# Ranking nanobody variants against a Deinococcus DUF3293 protein

The starting design is a nanobody (VHH): EVQLVESGGGLVQPGRSLTLSCAASGFAVSKFGVGWYRQAPGKQRELVAAIIAGKLHYADSVKGRFTISRDNAKNSIYLQMNSLRPEDTALYYCAAKRMNLGLKMYWGQGTQVTVSS

Its target is a DUF3293 domain-containing protein from Deinococcus: MAFRAAVYGPPGWRFTLEPVRHGRPPWAPGGEAWAIVTAWNPAGQPQAEAENRAASAELDRALRALGRPARPVVNGSAPWEEEARLISGLDLTGAAALGRRFRQRAVLWGRGGRVALVWLEGGIVRTERSWVRRSGTPD

Every structure and binding effect here is computed, not measured. Numbering runs sequentially along each chain rather than following an antibody scheme.

The nanobody's framework, CDR2 and CDR3 gather around a target loop bearing Pro79 and Trp80. CDR1 and CDR2 meet another target loop at Gln45 to Gln47, while CDR3 extends past the target's Glu82 and Arg105 toward Trp119. Each design below is built on the best so far, the incumbent, and compared with it.

## G35W, A50Y and H57F

Q: The binder's Gly35 in CDR1 has no steady contact. In CDR2, Ala50 grazes target Pro79 and Trp80, and His57 rests on Pro79. Is predicted binding lost with G35W, A50Y and H57F?

A: Yes, predicted binding declines sharply, and the start remains the incumbent. No reliable complex emerges. Three new aromatic side chains may crowd the target loop, but none can be singled out.

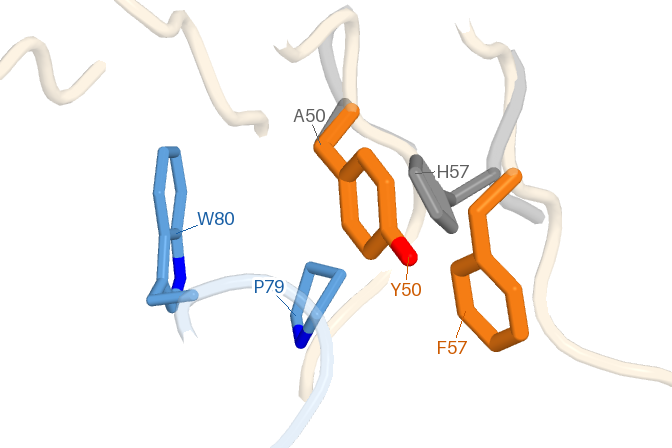
H57F and A50Y are laid onto the earlier pose near target Pro79 and Trp80, with old side chains gray, new ones orange and target residues blue. Throughout, dashed lines are the polar contacts of just the one model drawn; the discussion ignores those that don't recur across predictions.

## L101I

Q: Leu101 in CDR3 only brushes target Trp119. Does L101I do anything to predicted binding?

A: Yes, it strengthens predicted binding and gives a new incumbent. Ile101 packs against target Tyr8 and the strand residues Asn75, Ala106, Val107, Leu108 and Leu117. Isoleucine branches closer to the backbone than leucine, a shape that probably fits this largely hydrophobic patch better.

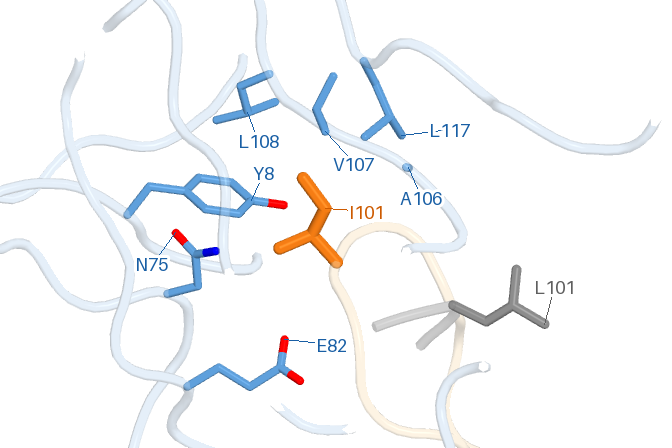
L101I, with the old binder laid onto the new pose, is shown near target Tyr8, Ala106, Val107 and Leu108.

## I52V

Q: Ile52 in CDR2 lies against target Pro79 and Trp80. Is the I52V design predicted to bind more tightly or more loosely than the incumbent?

A: Neither; computed affinity is about the same, and Ile52 stays. Valine keeps both contacts and binder Tyr37 gains packing on Trp80, so the extra carbon seems dispensable.

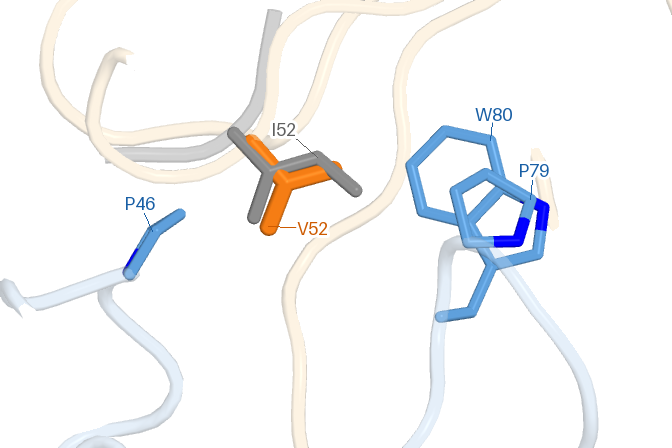
I52V is shown beside target Pro46, Pro79 and Trp80.

## G33V, K97Y and I101F

Q: Gly33 in CDR1 skims target Pro46 and Trp80. In CDR3, Lys97 leans on Trp80 and Ile101 occupies the hydrophobic patch. Is modelled binding lost with G33V, K97Y and I101F?

A: Yes, modelled binding falls steeply, and the changes are dropped. The binder cannot be placed with confidence. Each change adds bulk, so crowding is plausible at any of these sites.

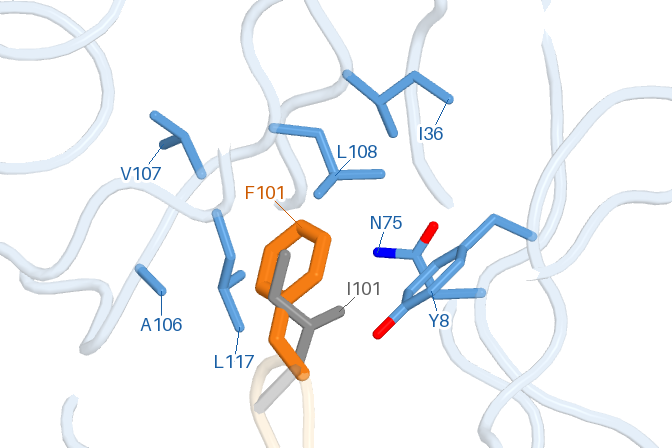
I101F is shown among target Tyr8, Ile36, Leu108 and Leu117.

## R98Q, N100W and I101M

Q: In CDR3, Arg98 sits near the like-charged target Arg105, and Ile101 covers the patch. Between them, Asn100 hydrogen-bonds to target Glu82, Gln104 and the backbone of Trp40, Asn41, Gly44 and Arg105. Do R98Q, N100W and I101M affect predicted binding?

A: Yes, predicted binding weakens greatly, so the incumbent holds. Gln98 hydrogen-bonds to target Arg105, but Trp100 trades the polar network for packing, and Met101 retains only target Tyr8 and Asn75. The large tryptophan may push its neighbor off the patch, though the effects cannot be separated.

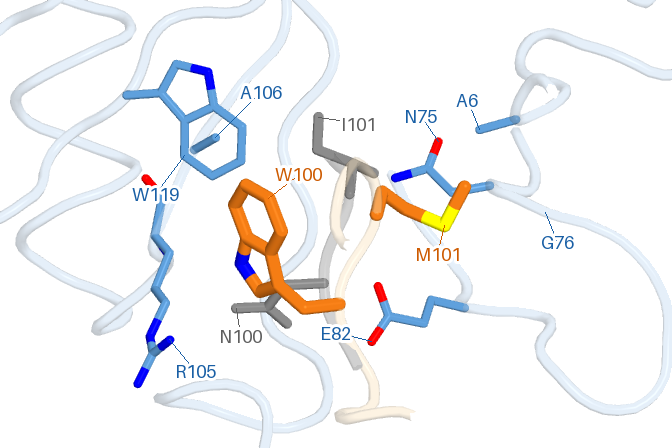
N100W and I101M are shown with target Asn75, Glu82, Arg105 and Trp119.

## M105D

Q: Met105 in CDR3 packs against target Trp80. Is the M105D design expected to be a tighter or a looser binder?

A: Much looser, by prediction, and Met105 stays. Asp105 merely grazes target Phe3, and the binder also loses Lys31's contact with target Gln45 and Asn100's bond to the target Arg105 backbone. A short, charged side chain is probably a poor cover for the tryptophan ring.

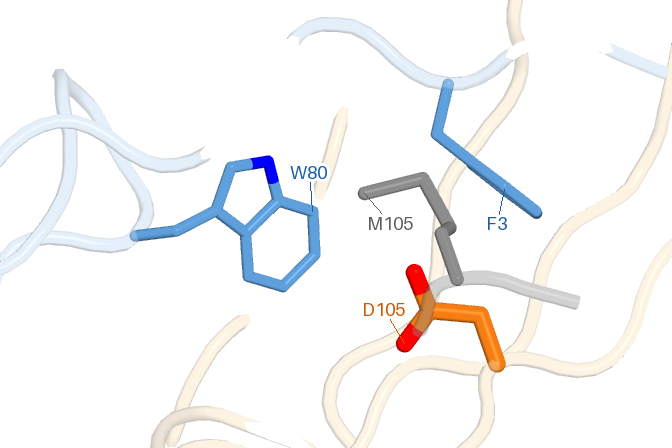
M105D is shown with target Phe3 and Trp80.

## G102V

Q: Gly102 in CDR3 lightly touches target Tyr8, Leu117 and Trp119. Is computed binding lost with G102V?

A: Yes, computed binding drops heavily, and glycine is kept. Val102 packs against target Leu117 and Trp119, and its neighbors gain contacts. However, binder Asn100 loses its bonds to target Trp40 and Asn41, and binder Met99 stops packing on target Gly44. Making room for valine seems to displace the loop.

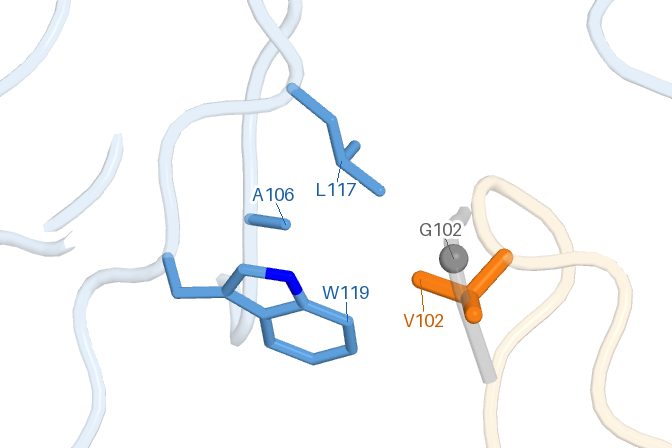
G102V is shown against target Ala106, Leu117 and Trp119.

## R98M

Q: Arg98 in CDR3 holds a positive charge close to target Arg105. Does R98M do anything to predicted binding?

A: Not really; the prediction is neutral, and Arg98 stays. Met98 removes the like-charge pairing and rests on target Gly44, so any repulsion probably costs little.

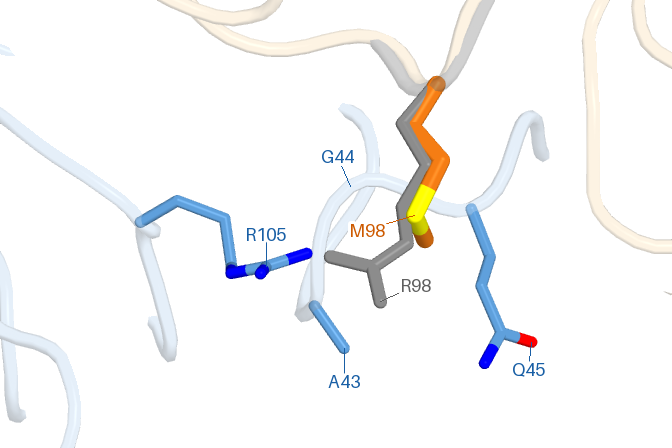
R98M is shown near target Gly44, Gln45 and Arg105.

## K31I, K97W and N100L

Q: Lys31 in CDR1 contacts target Gln45. In CDR3, Lys97 contacts target Trp80 and Asn100 makes its polar network. Do K31I, K97W and N100L give a tighter or a looser predicted binder?

A: A far looser one in the prediction, and it is set aside. Without a dependable pose, there are no contacts to explain why. Bulk at binder position 97 or 100 is one possibility.

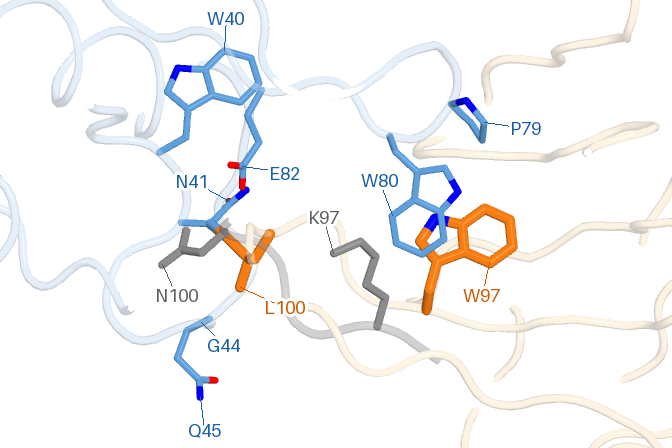
N100L and K97W are shown with target Trp40, Asn41, Trp80 and Glu82.

## F32M

Q: Phe32 in CDR1 makes only glancing contact with target Pro46. Is predicted binding lost with F32M?

A: No, predicted binding is preserved, and the incumbent stands. Met32 touches Pro46 just as lightly, suggesting that neither side chain contributes much.

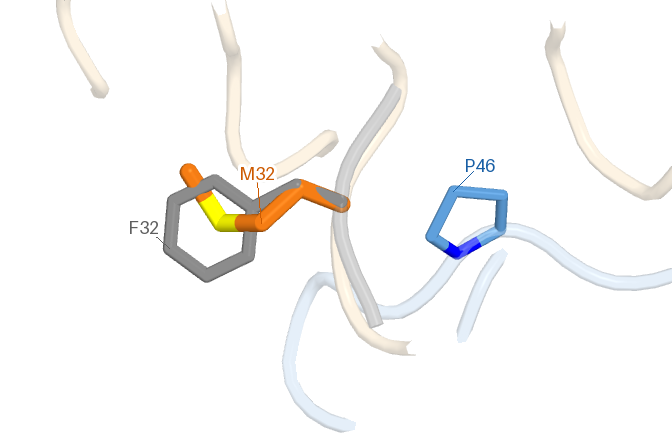
F32M is shown beside target Pro46.

## K31R

Q: Lys31 in CDR1 rests against target Gln45. Does K31R do anything to modelled binding?

A: Not really; it is modelled as neutral and is not carried forward. Arg31 keeps the contact, presumably because it too is long and positively charged.

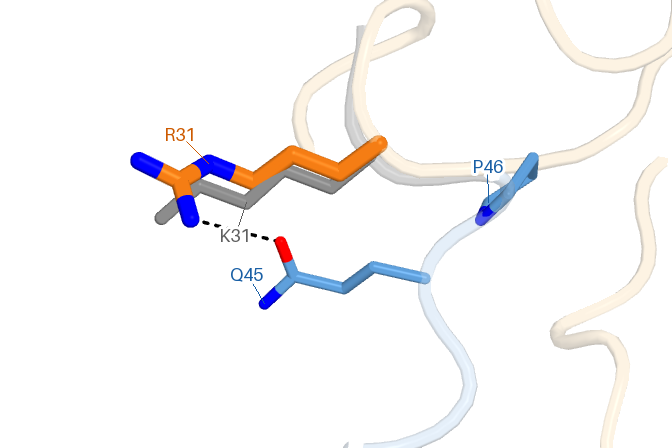
K31R is shown with target Gln45 and Pro46.

## N100G

Q: Asn100 in CDR3 hydrogen-bonds to target Glu82, Gln104 and nearby loop backbone. Is the N100G design predicted to be tighter or looser than the incumbent?

A: Tighter, by prediction, and it becomes the incumbent. Gly100 keeps only the backbone bond to target Glu82. Binder Ile101 gains target Ile36 while leaving Asn75 and Leu117, and binder Gly102 gains a backbone bond to target Tyr8. Glycine may let the loop settle more favorably. Asparagine's bonds may also do little more than repay the cost of shedding water.

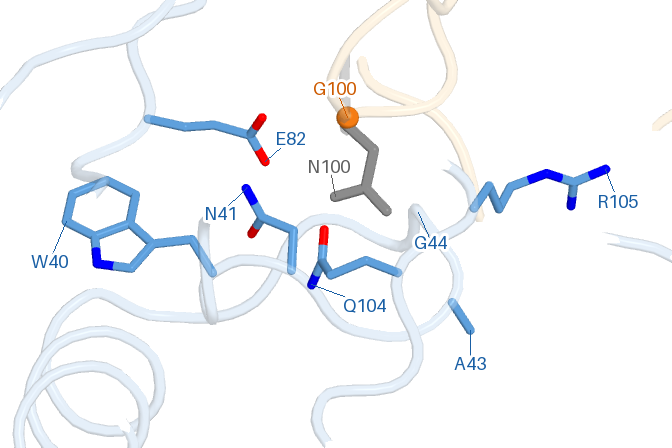
N100G is shown among target Trp40, Asn41, Glu82, Gln104 and Arg105.

## F32L, G33L and K97V

Q: In CDR1, Phe32 grazes target Pro46, and Gly33 grazes Pro46 and Trp80. Lys97 in CDR3 lies against Trp80. Is predicted binding lost with F32L, G33L and K97V?

A: Yes, predicted binding declines greatly, and none is kept. Leu32 stays marginal, Leu33 packs against both target residues, and Val97 still meets Trp80. Yet binder Ala53, His57 and Arg98 lose their packing on target Pro46, Pro79 and Gly44, respectively. Leu33 may wedge the surfaces apart, although it is not tested alone.

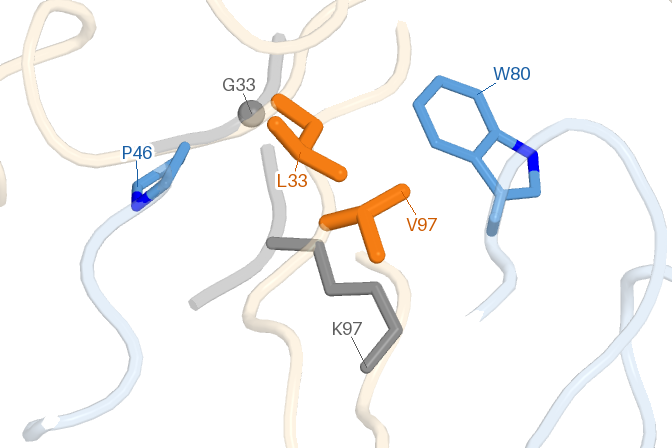
G33L and K97V are shown with target Pro46 and Trp80.

## I52V, L103G and K104E

Q: Ile52 in CDR2 now contacts target Pro46, Pro79 and Trp80. In CDR3, Leu103 rests on target Arg105 and Trp119, while Lys104 has no steady partner. Do I52V, L103G and K104E affect computed binding?

A: Yes, they strengthen computed binding, and all three enter the incumbent. Glu104 forms a salt bridge with target Arg105, which Gly103 only brushes. Val52 and binder Tyr37 pack against target Trp80, though binder Gly102 loses its bond to target Tyr8. Charge pairing is an appealing explanation, especially as I52V alone is neutral earlier, but the gain belongs to the set.

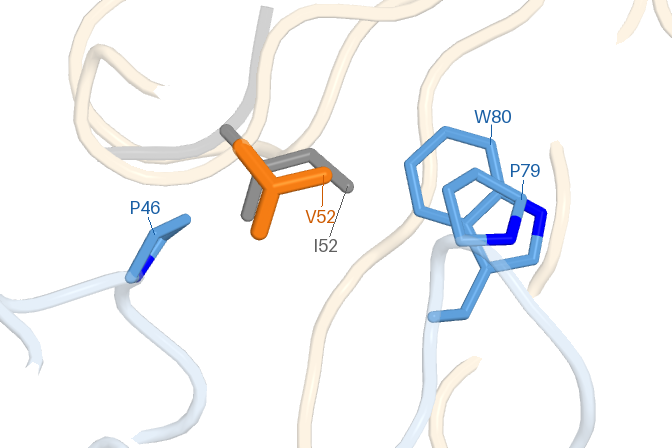
I52V is shown next to target Pro46, Pro79 and Trp80.

## G35Q, M99L and M105Y

Q: Gly35 in CDR1 skims target Trp80, which Met105 in CDR3 packs against. Binder Met99 spans target Asn41, Gly44, Pro46, Trp80 and Glu82. Do G35Q, M99L and M105Y make predicted binding tighter or looser?

A: Far looser, by prediction, so the incumbent stays. Gln35 packs against target Trp80 and Tyr105 hydrogen-bonds to it, while Leu99 keeps every partner except Glu82. Binder Tyr37, however, loses both its hydrogen bond and its packing with Trp80. The new contacts may displace a better arrangement around that ring.

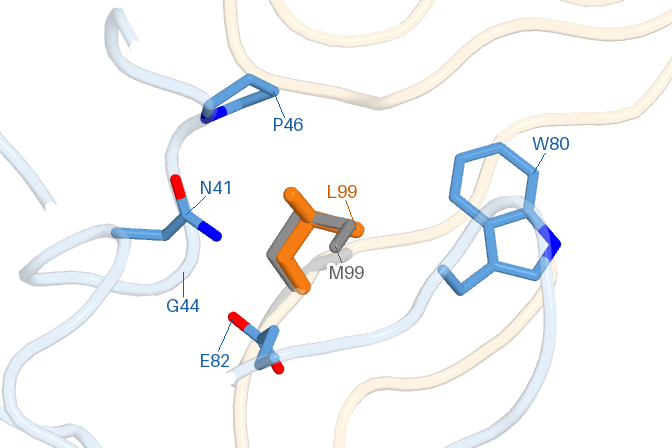
M99L is shown among target Asn41, Gly44, Pro46, Trp80 and Glu82.

## V34I

Q: Val34 in CDR1 scarcely reaches target Trp80. Is modelled binding lost with V34I?

A: No, modelled binding is preserved, and Val34 stays. Ile34 is equally peripheral, so its extra carbon probably adds little to the interface.

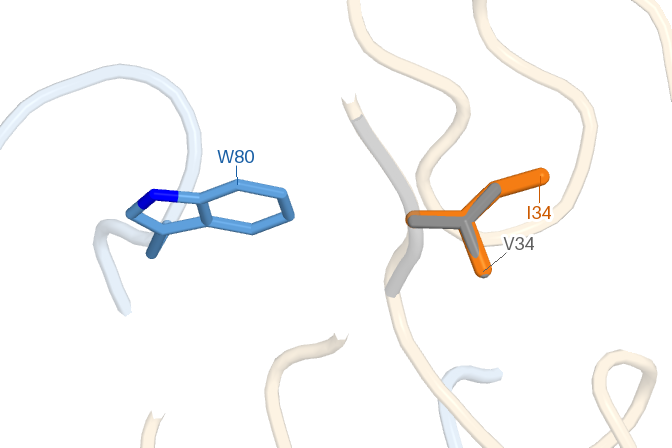
V34I is shown near target Trp80.

## F32K, K97W and G102F

Q: Phe32 in CDR1 brushes target Pro46. In CDR3, Lys97 leans on target Trp80, and Gly102 skims target Tyr8, Arg105, Leu117 and Trp119. Do F32K, K97W and G102F do anything to predicted binding?

A: Yes, they weaken predicted binding severely and are dropped. Lys32 remains marginal, Trp97 meets target Pro79 and Trp80, and Phe102 reaches target Phe3, Ala6, Leu17, Leu117 and Trp119. Binder Arg98 even gains a salt bridge to target Glu121. But Trp80 loses its hydrogen bond with binder Tyr37 and its packing with binder Ala50 and Val52, which may outweigh these additions.

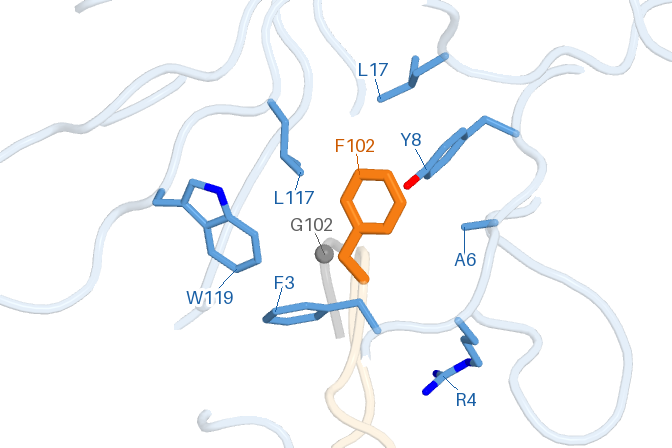
G102F is shown among target Phe3, Ala6, Leu17, Leu117 and Trp119.

## K31R on the updated incumbent

Q: Lys31 in CDR1 still contacts target Gln45. In this background, is the K31R design predicted to bind more tightly or more loosely?

A: Neither; predicted affinity roughly matches the incumbent's, and Lys31 stays. Arg31 again keeps the contact, so the two residues appear interchangeable.

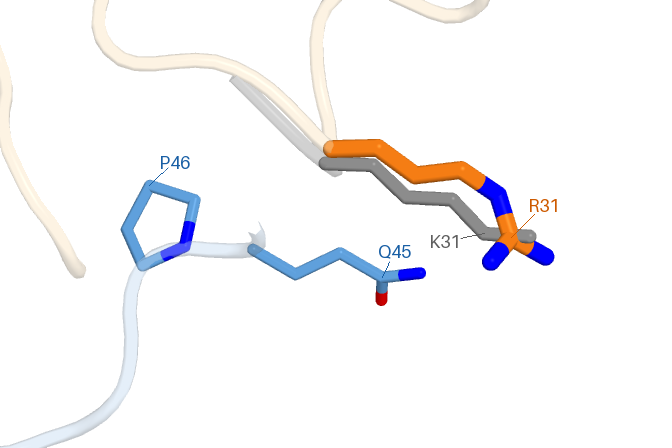
K31R is shown beside target Gln45 and Pro46.

## What the target wants from a binder

The best design carries I52V, N100G, L101I, L103G and K104E. It ranks far above the start in predicted binding, and its interface is modelled with confidence.

Its sequence is: EVQLVESGGGLVQPGRSLTLSCAASGFAVSKFGVGWYRQAPGKQRELVAAIVAGKLHYADSVKGRFTISRDNAKNSIYLQMNSLRPEDTALYYCAAKRMGIGGEMYWGQGTQVTVSS

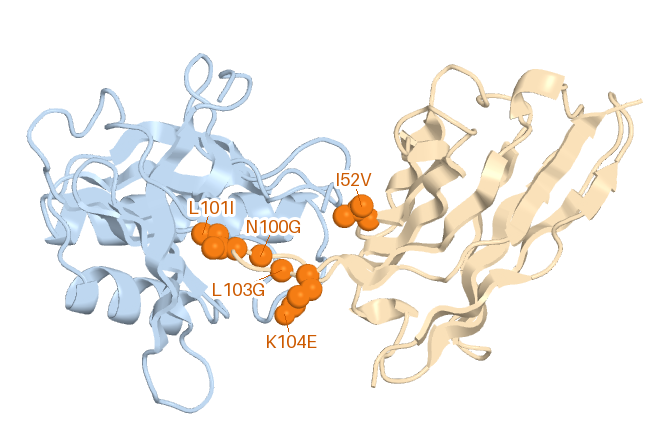
The final complex shows the target in pale blue and the binder in pale orange, with side chains that differ from the start as orange spheres.

The predictions favor a snug enclosure for target Pro79 and Trp80. The binder supplies a hydrogen bond from Tyr37, compact packing from Ala50 and valine or isoleucine at 52, and further cover from Leu47, His57, Lys97 and Met105. Its flexible Met99 links this site to the target loop around Gly44.

In CDR3, they favor isoleucine at 101 for the hydrophobic patch on the target's strands, flanked by glycines at 100 and 102. Single changes support each of these choices. Glycine at 103 and glutamate at 104, facing target Arg105, are supported only as part of a combination. Binder positions 31, 32, 34 and 98 tolerate the single changes tried, without predicted gain.

The predictions argue against aspartate at binder position 105 and added bulk at 102. Designs that enlarge Gly33 or Gly35, or replace Lys97, also fare poorly, though always alongside other changes. Throughout, extra contacts are a weak guide to predicted binding when they disturb the CDR3 loop or cost binder Tyr37 its hold on target Trp80.